Editing a minibinder against a phage tail tip lysozyme

The target was a phage tail tip lysozyme from Lactobacillales, possibly just one domain of the protein. Its site consisted mostly of loops, with acidic, polar and hydrophobic side chains lying close together. All structures and binding outcomes here were computed rather than measured.

Target sequence: MKEGESKLGQQETAKQIWDYLTSRGWSKQSVAALLGNMQSESGIIPDRWESDIVGNMNGGYGLVQWTPATKYIDWAKSNGLVYQDVISQCKRLEWEVANSQQFYHPTMTFAQFTKSTQSPEELADIFIRYYERPLNPNQPVRGTQARYWYNLFQNTTGVLDPKTKQTKEKLRCI

Starting binder sequence: QPPLTRRIVAALREAHGLPPRGRDGRPPPYDENGERRPLIVLNEPEVQRLIARIRAAEAAEAQ

In the starting model, the 63-residue binder surrounded the target's Ile53 with Val9, Ile40 and Leu42. Its Pro29, Tyr30 and Arg36 rested against the target's Ile45, while its Arg13, Arg21 and Arg26 paired with the target's Asp52, Glu50 and Glu41, respectively. Each step edited the running best, initially this design. Edited positions lay in binder loops unless noted.

Step 1 changed Pro29 to Leu and Leu42 to Ile. The binder was predicted to be looser than the running best. Pro29 had rested on the target's Gly43 and Ile45, and Leu42 on its Ile53, but the variant could not be placed reliably. Losing proline's rigid ring may have relaxed the loop.

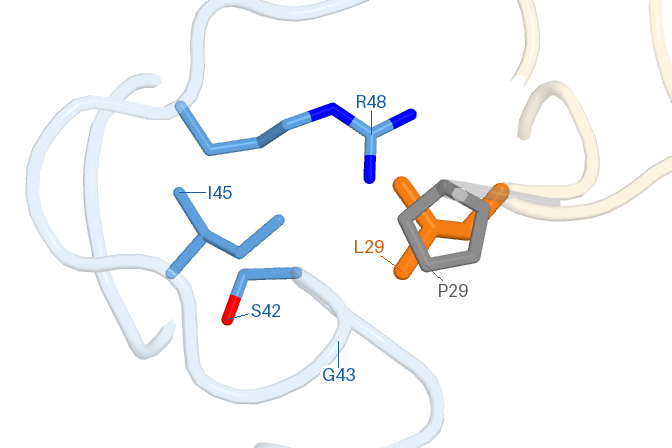
Pro29 to Leu beside the target's Gly43 and Ile45, with the old side chain gray, the new one orange and target residues blue. Each close-up shows one of several predicted models, with close polar atoms joined by dashes; only those that persist from model to model count as bonds in the text.

Step 2 examined Leu18 to Ile and Leu39 to Ile. Predicted binding was diminished. Leu18 had only grazed the target's Ser51 and Asp52, while Leu39 had lain against its Asp52 and Val54. Isoleucine branches closer to the backbone, which might have strained these loops, but the variant's placement was too uncertain to tell.

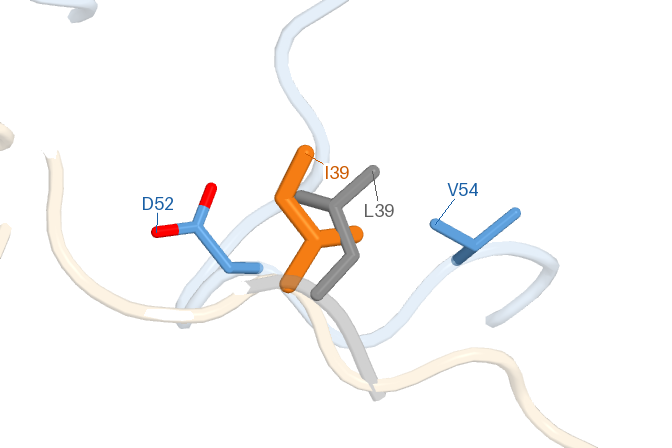
Leu39 to Ile beside the target's Asp52 and Val54.

In step 3, with Leu39 to Met and Ile40 to Asn, the binder was expected to hold the target more loosely. Ile40 had formed backbone hydrogen bonds with the target's Asp52 and Val54 while covering its Ile53. No dependable complex emerged, and polar asparagine was plausibly a poor partner for that hydrophobic side chain.

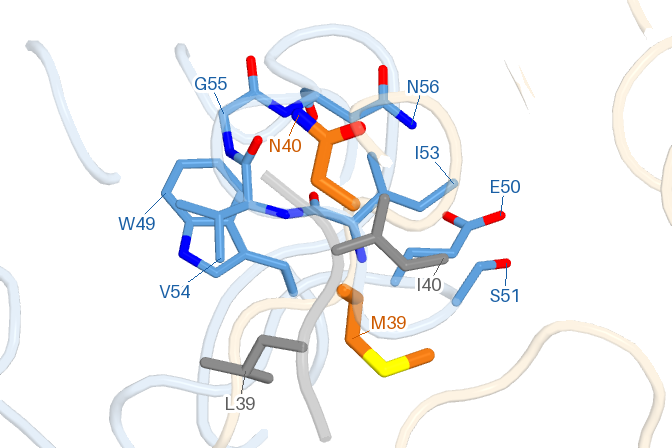
Ile40 to Asn and Leu39 to Met, overlaid on the earlier pose near the target's Ile53 and Val54.

Step 4 made Arg26 to Lys and Arg36 to Tyr, and the modelled interface bound worse. Arg26 had formed a salt bridge with the target's Glu41, and Arg36 had reached its Glu5, Ile45, Asp47 and Asp52. The variant found no clear position. Lysine keeps the charge but not arginine's broad hydrogen-bonding tip, and tyrosine keeps neither.

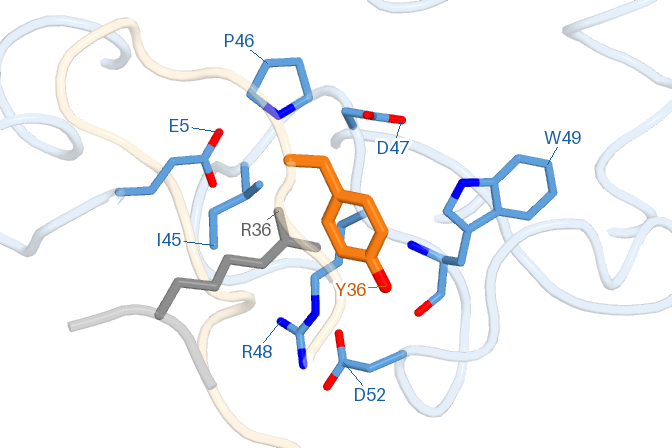
Arg36 to Tyr, overlaid on the earlier pose near the target's Glu5, Ile45 and Asp52.

Step 5 introduced Pro3 to Tyr and Leu42 to Asn. Affinity was estimated to be far higher than that of the running best, so both edits were carried forward. Position 3 had no lasting target contact before or after. Asn42 kept leucine's contact with the target's Ile53, reached its Gly55 and Asn56, and gained a backbone hydrogen bond with its Val54. The binder's Gln1 and Leu4 also engaged the target, although its Gly34 and Arg36 lost backbone bonds. A small polar residue may have suited this exposed stretch of target backbone, but Tyr3 could have contributed indirectly.

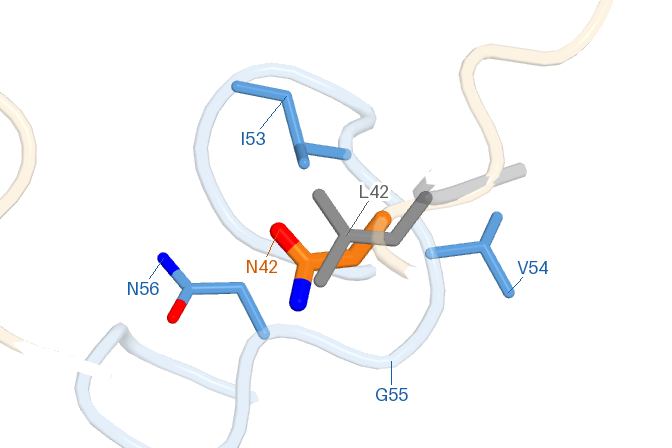
Leu42 to Asn beside the target's Ile53, Val54, Gly55 and Asn56.

In step 6, with Val9 to Gln and Ile40 to Ser in place, predicted binding fell sharply. Val9, in the binder's first helix, had lightly touched the target's Ser51 and Ile53, and Ile40 had pressed against that isoleucine. Both replacements were polar, and stripping away this hydrophobic cover may explain why no trustworthy arrangement was found.

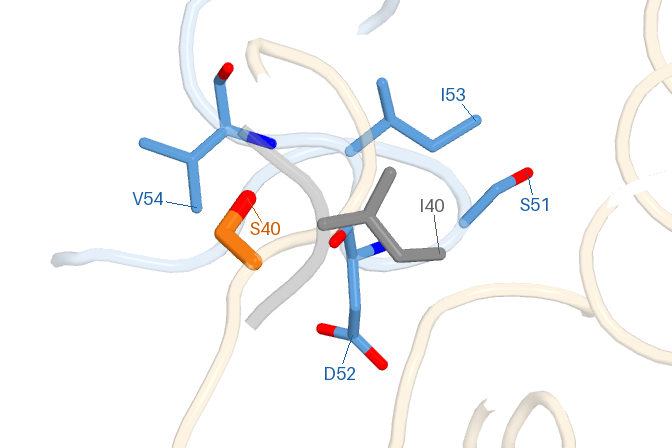
Ile40 to Ser, overlaid on the earlier pose near the target's Ile53 and Val54.

Step 7 paired Tyr30 to His with Leu39 to Gly, and the binder was modelled as much looser. His30 kept a hydrogen bond to the backbone of the target's Glu5, but its smaller ring no longer lay against Glu5 or Ile45. Gly39 merely brushed the target's Val54, where leucine had rested, and the binder's Asn42 lost its bond to that residue. Any of these losses could have mattered.

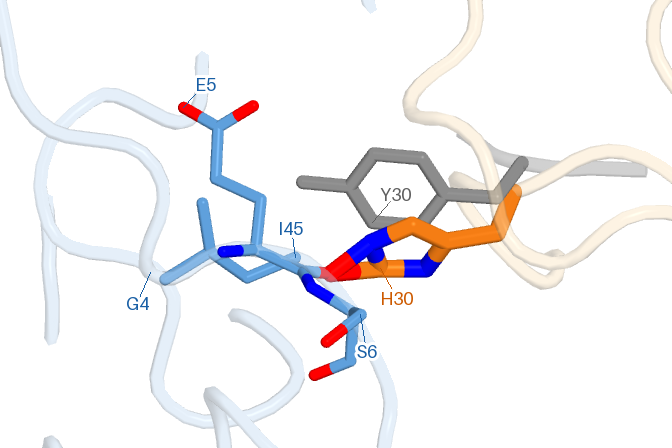
Tyr30 to His beside the target's Glu5, Ser6 and Ile45.

Step 8 examined Gln1 to Met and Asn42 to Ser. Predicted binding was essentially unaffected, and the edits were not kept. Met1 retained the backbone bond to the target's Asn58 and added contact with its Asn56. Ser42 gave up asparagine's packing but kept the backbone bond to the target's Val54 and added another hydrogen bond there. Gains and losses may have balanced.

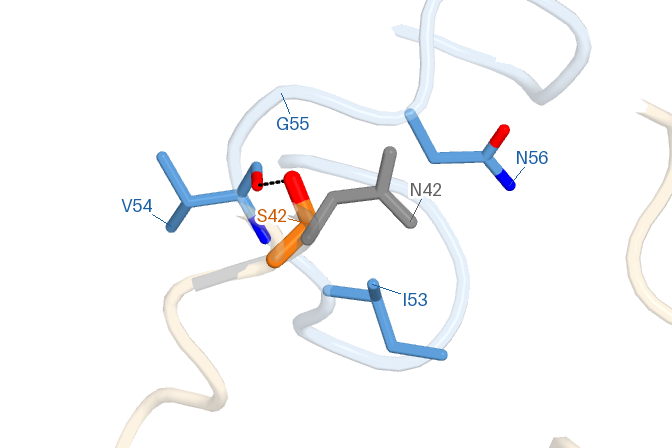
Asn42 to Ser beside the target's Val54 and Asn56.

Once step 9 made Leu4 to Tyr and Asn42 to Val, the binder was expected to bind more loosely. Tyr4 still met the target's Asn56 but lost leucine's contact with its Ile53. Val42 kept Ile53, Gly55 and the Val54 backbone bond on the target, yet no longer reached Asn56. The thinner coverage of this loop was a possible cause.

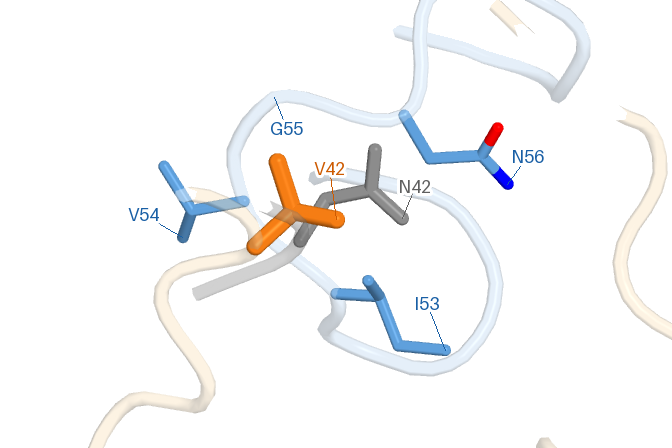
Asn42 to Val beside the target's Ile53, Gly55 and Asn56.

For step 10, Arg26 to Phe with Ile40 to Leu, the computed interface bound far worse. Arg26 had made a salt bridge with the target's Glu41 and a hydrogen bond with its Gln65, and a phenyl ring can supply neither. Leucine also reshaped the side chain facing the target's Ile53. With no credible complex, the effects could not be separated.

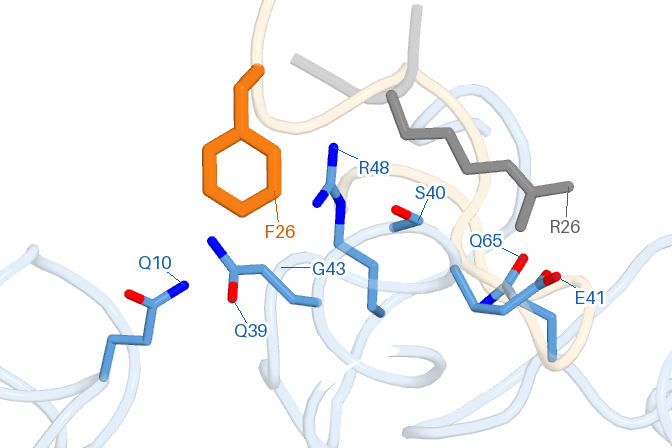
Arg26 to Phe, overlaid on the earlier pose near the target's Glu41 and Gln65.

Step 11 made Arg26 to Leu and Asn42 to Pro, and estimated affinity was lower than that of the running best. Leu26 left the target's Glu41 and Gln65 for its Arg48 and Glu50. Pro42 touched the target's Ile53 and Val54 but, having no backbone NH, lost the hydrogen bond to Val54. The new packing apparently did not repay the lost polar bonds.

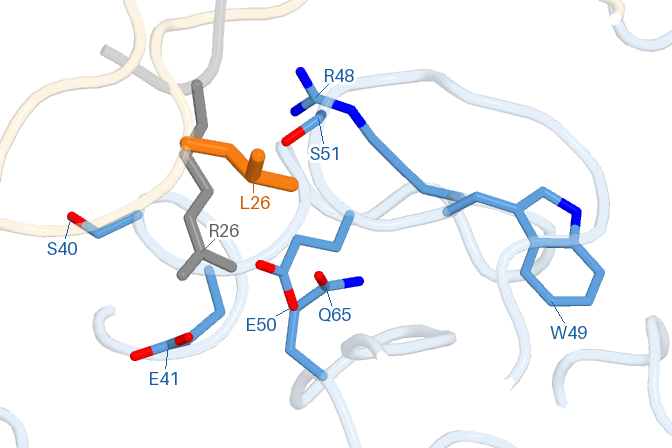
Arg26 to Leu among the target's Glu41, Arg48, Glu50 and Gln65.

In step 12, with Arg21 to Leu and Leu39 to Gly in place, predicted binding rose greatly, and this variant became the running best. Arg21 had by then only skimmed the target's Glu50 and Ser51, and Leu21 skimmed just Ser51. Gly39 gave up leucine's packing against the target's Val54. Elsewhere, the binder's Gly34 regained its backbone bond with the target's Lys7, and its Arg36 bonded to the backbone at the target's Glu5 and Asp47. The loop may have settled better, but Gly39 had also appeared in the much weaker variant of step 7, so its effect seemed to depend on its partner edit or be outweighed by it.

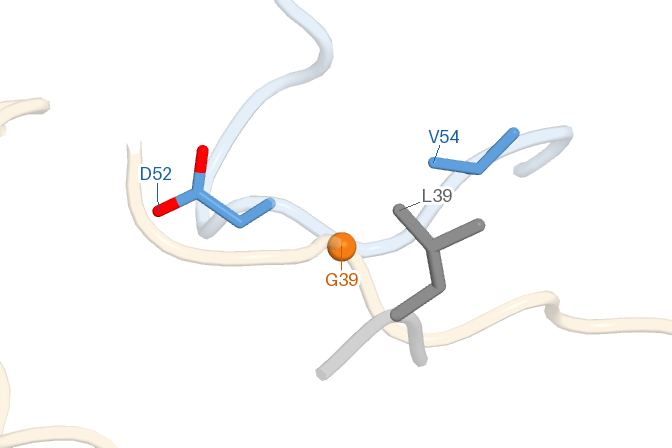
Leu39 to Gly beside the target's Asp52 and Val54.

Step 13 changed Gln1 to Leu and Arg13 to Gly. The binder was predicted to be far looser, with no well-defined placement. Gln1 had bonded through its backbone to the target's Asn58. Arg13, in the first helix, had held the target's Ser51 backbone and Asp52 carboxylate. Glycine removed that side chain and may also have weakened the helix.

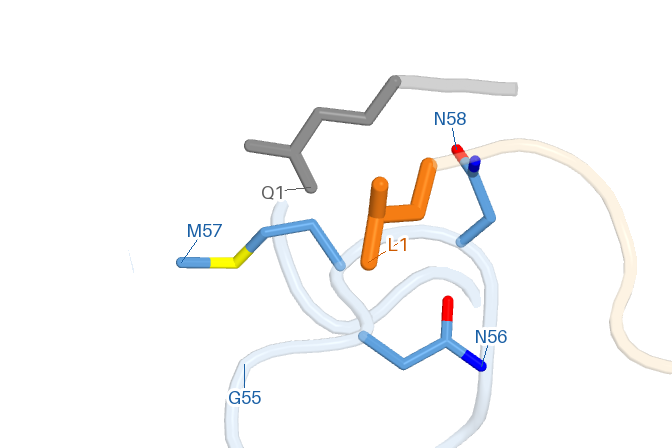
Gln1 to Leu beside the target's Asn56 and Asn58.

Step 14 examined Gly34 to Asp and Asn42 to Tyr, which strongly diminished computed binding. Asp34 traded the backbone bond with the target's Lys7 for a salt bridge with its Arg48, and Tyr42 spread onto the target's Gly55 and Asn56. The binder shifted, however, and its Arg26 lost packing against the target's Glu41 and Gln65. The new contacts seemingly came at the expense of the overall fit.

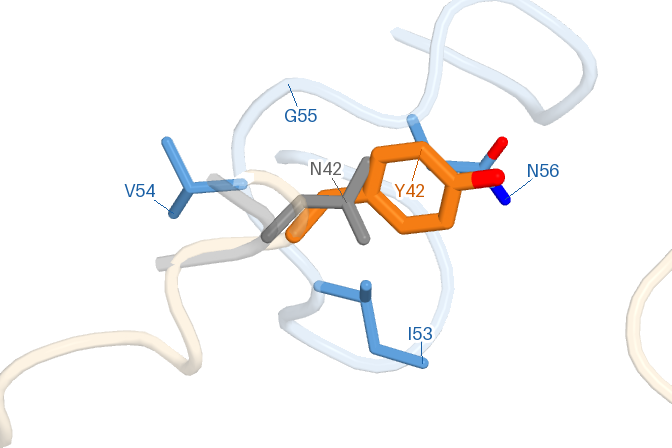
Asn42 to Tyr beside the target's Ile53, Gly55 and Asn56.

After step 15 made Pro28 to Gln and Arg36 to Asp, the binder was expected to bind much more loosely. Pro28 had scarcely met the target's Arg48, whereas Arg36 had engaged its Glu5, Ile45 and Asp47. The variant's position was unresolved. A short, negative side chain near those acidic residues was probably unwelcome.

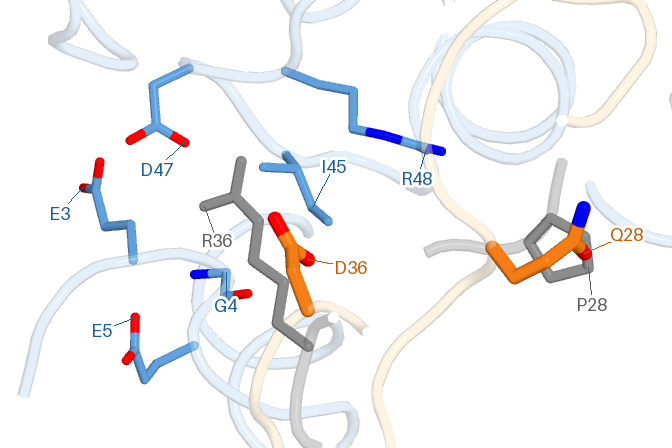
Arg36 to Asp and Pro28 to Gln, overlaid on the earlier pose near the target's Glu5, Asp47 and Arg48.

For step 16, Ile40 to Ser with Asn42 to Lys, the modelled interface bound far worse. Both original residues had touched the target's Ile53 and bonded to its Val54 backbone. Again no reliable complex formed, perhaps because neither a small polar side chain nor a long charged one covered Ile53 well.

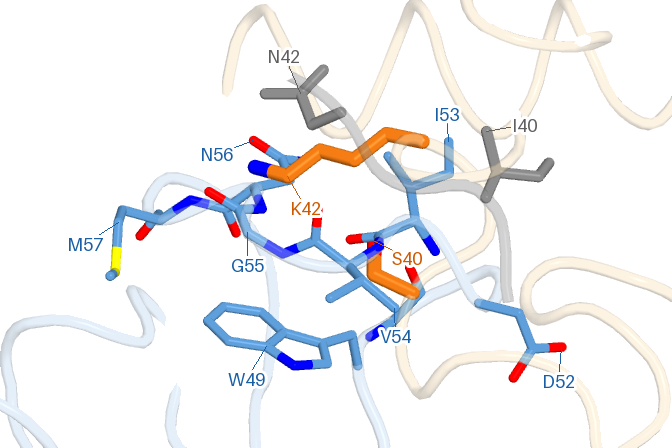
Asn42 to Lys and Ile40 to Ser, overlaid on the earlier pose near the target's Ile53 and Val54.

Step 17 made Glu35 to Leu and Ile40 to Leu, and affinity was estimated to be far lower, with the binder's placement in doubt. Glu35 had made only glancing contact with the target's Glu5, which pointed suspicion at position 40. Isoleucine's branching favors an extended backbone and may have supported the pairing with the target's Asp52 and Val54 better than leucine could.

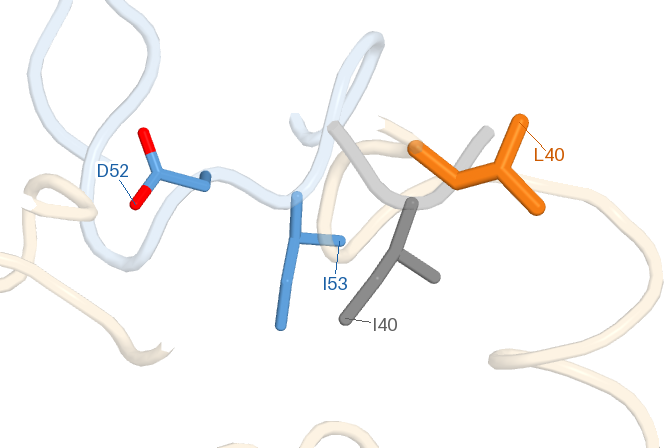
Ile40 to Leu, overlaid on the earlier pose near the target's Asp52 and Ile53.

In step 18, with Leu4 to Phe and Arg13 to Met in place, predicted binding fell steeply. Phe4 kept leucine's contacts with the target's Ile53 and Asn56. Uncharged Met13 lost both the hydrogen bond to the target's Ser51 and the salt bridge with its Asp52, making it the likelier cause, although the binder's Pro29 also slipped off the target's Ile45 and Arg48.

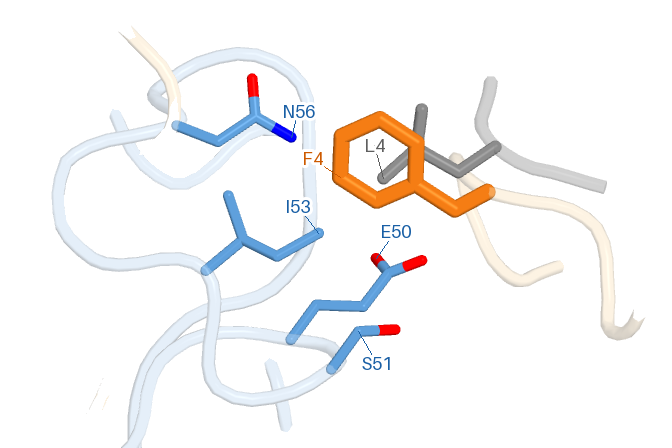
Leu4 to Phe, with the old binder overlaid on the new pose near the target's Ile53 and Asn56.

The best design overall came from step 12 and carried Pro3 to Tyr, Arg21 to Leu, Leu39 to Gly and Leu42 to Asn. It was predicted to bind far better than the start, through a confidently modelled interface.

Final binder sequence: QPYLTRRIVAALREAHGLPPLGRDGRPPPYDENGERRPGIVNNEPEVQRLIARIRAAEAAEAQ

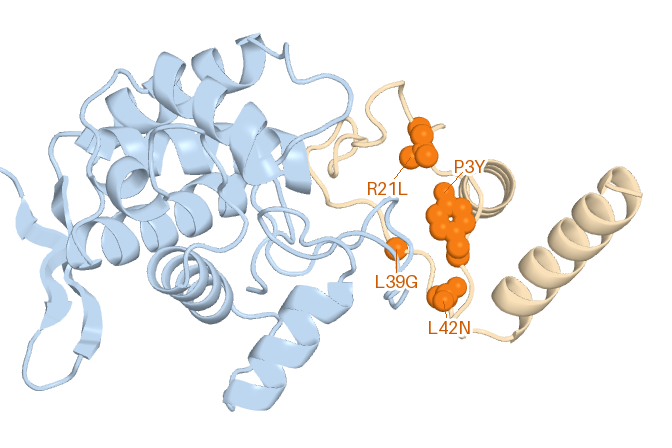
The final complex, with the target pale blue, the binder pale orange and side chains that differ from the start as orange spheres.

Because edits always came in pairs, the lessons for single positions remained inferences. The predictions favored hydrophobic cover for the target's Ile53 from the binder's Leu4, Val9 and especially Ile40, where even leucine appeared only in weaker designs. They favored backbone pairing with the target's Asp52 and Val54 through binder positions 40 and 42, with a small polar residue such as asparagine, or perhaps serine, at 42. They also favored binder arginines at 13, 26 and 36, facing the target's Asp52, Glu41 and the Glu5 and Asp47 region, respectively. The binder's Pro29 and Tyr30 covered the target's Ile45, and its Gly34 met the backbone of the target's Lys7. Binder positions 21 and 39 could do without a charge and a large side chain, at least together. The predictions argued against replacing the three interface arginines, putting polar residues at 40 or proline at 42, and adding contacts that displaced the rest of the binder.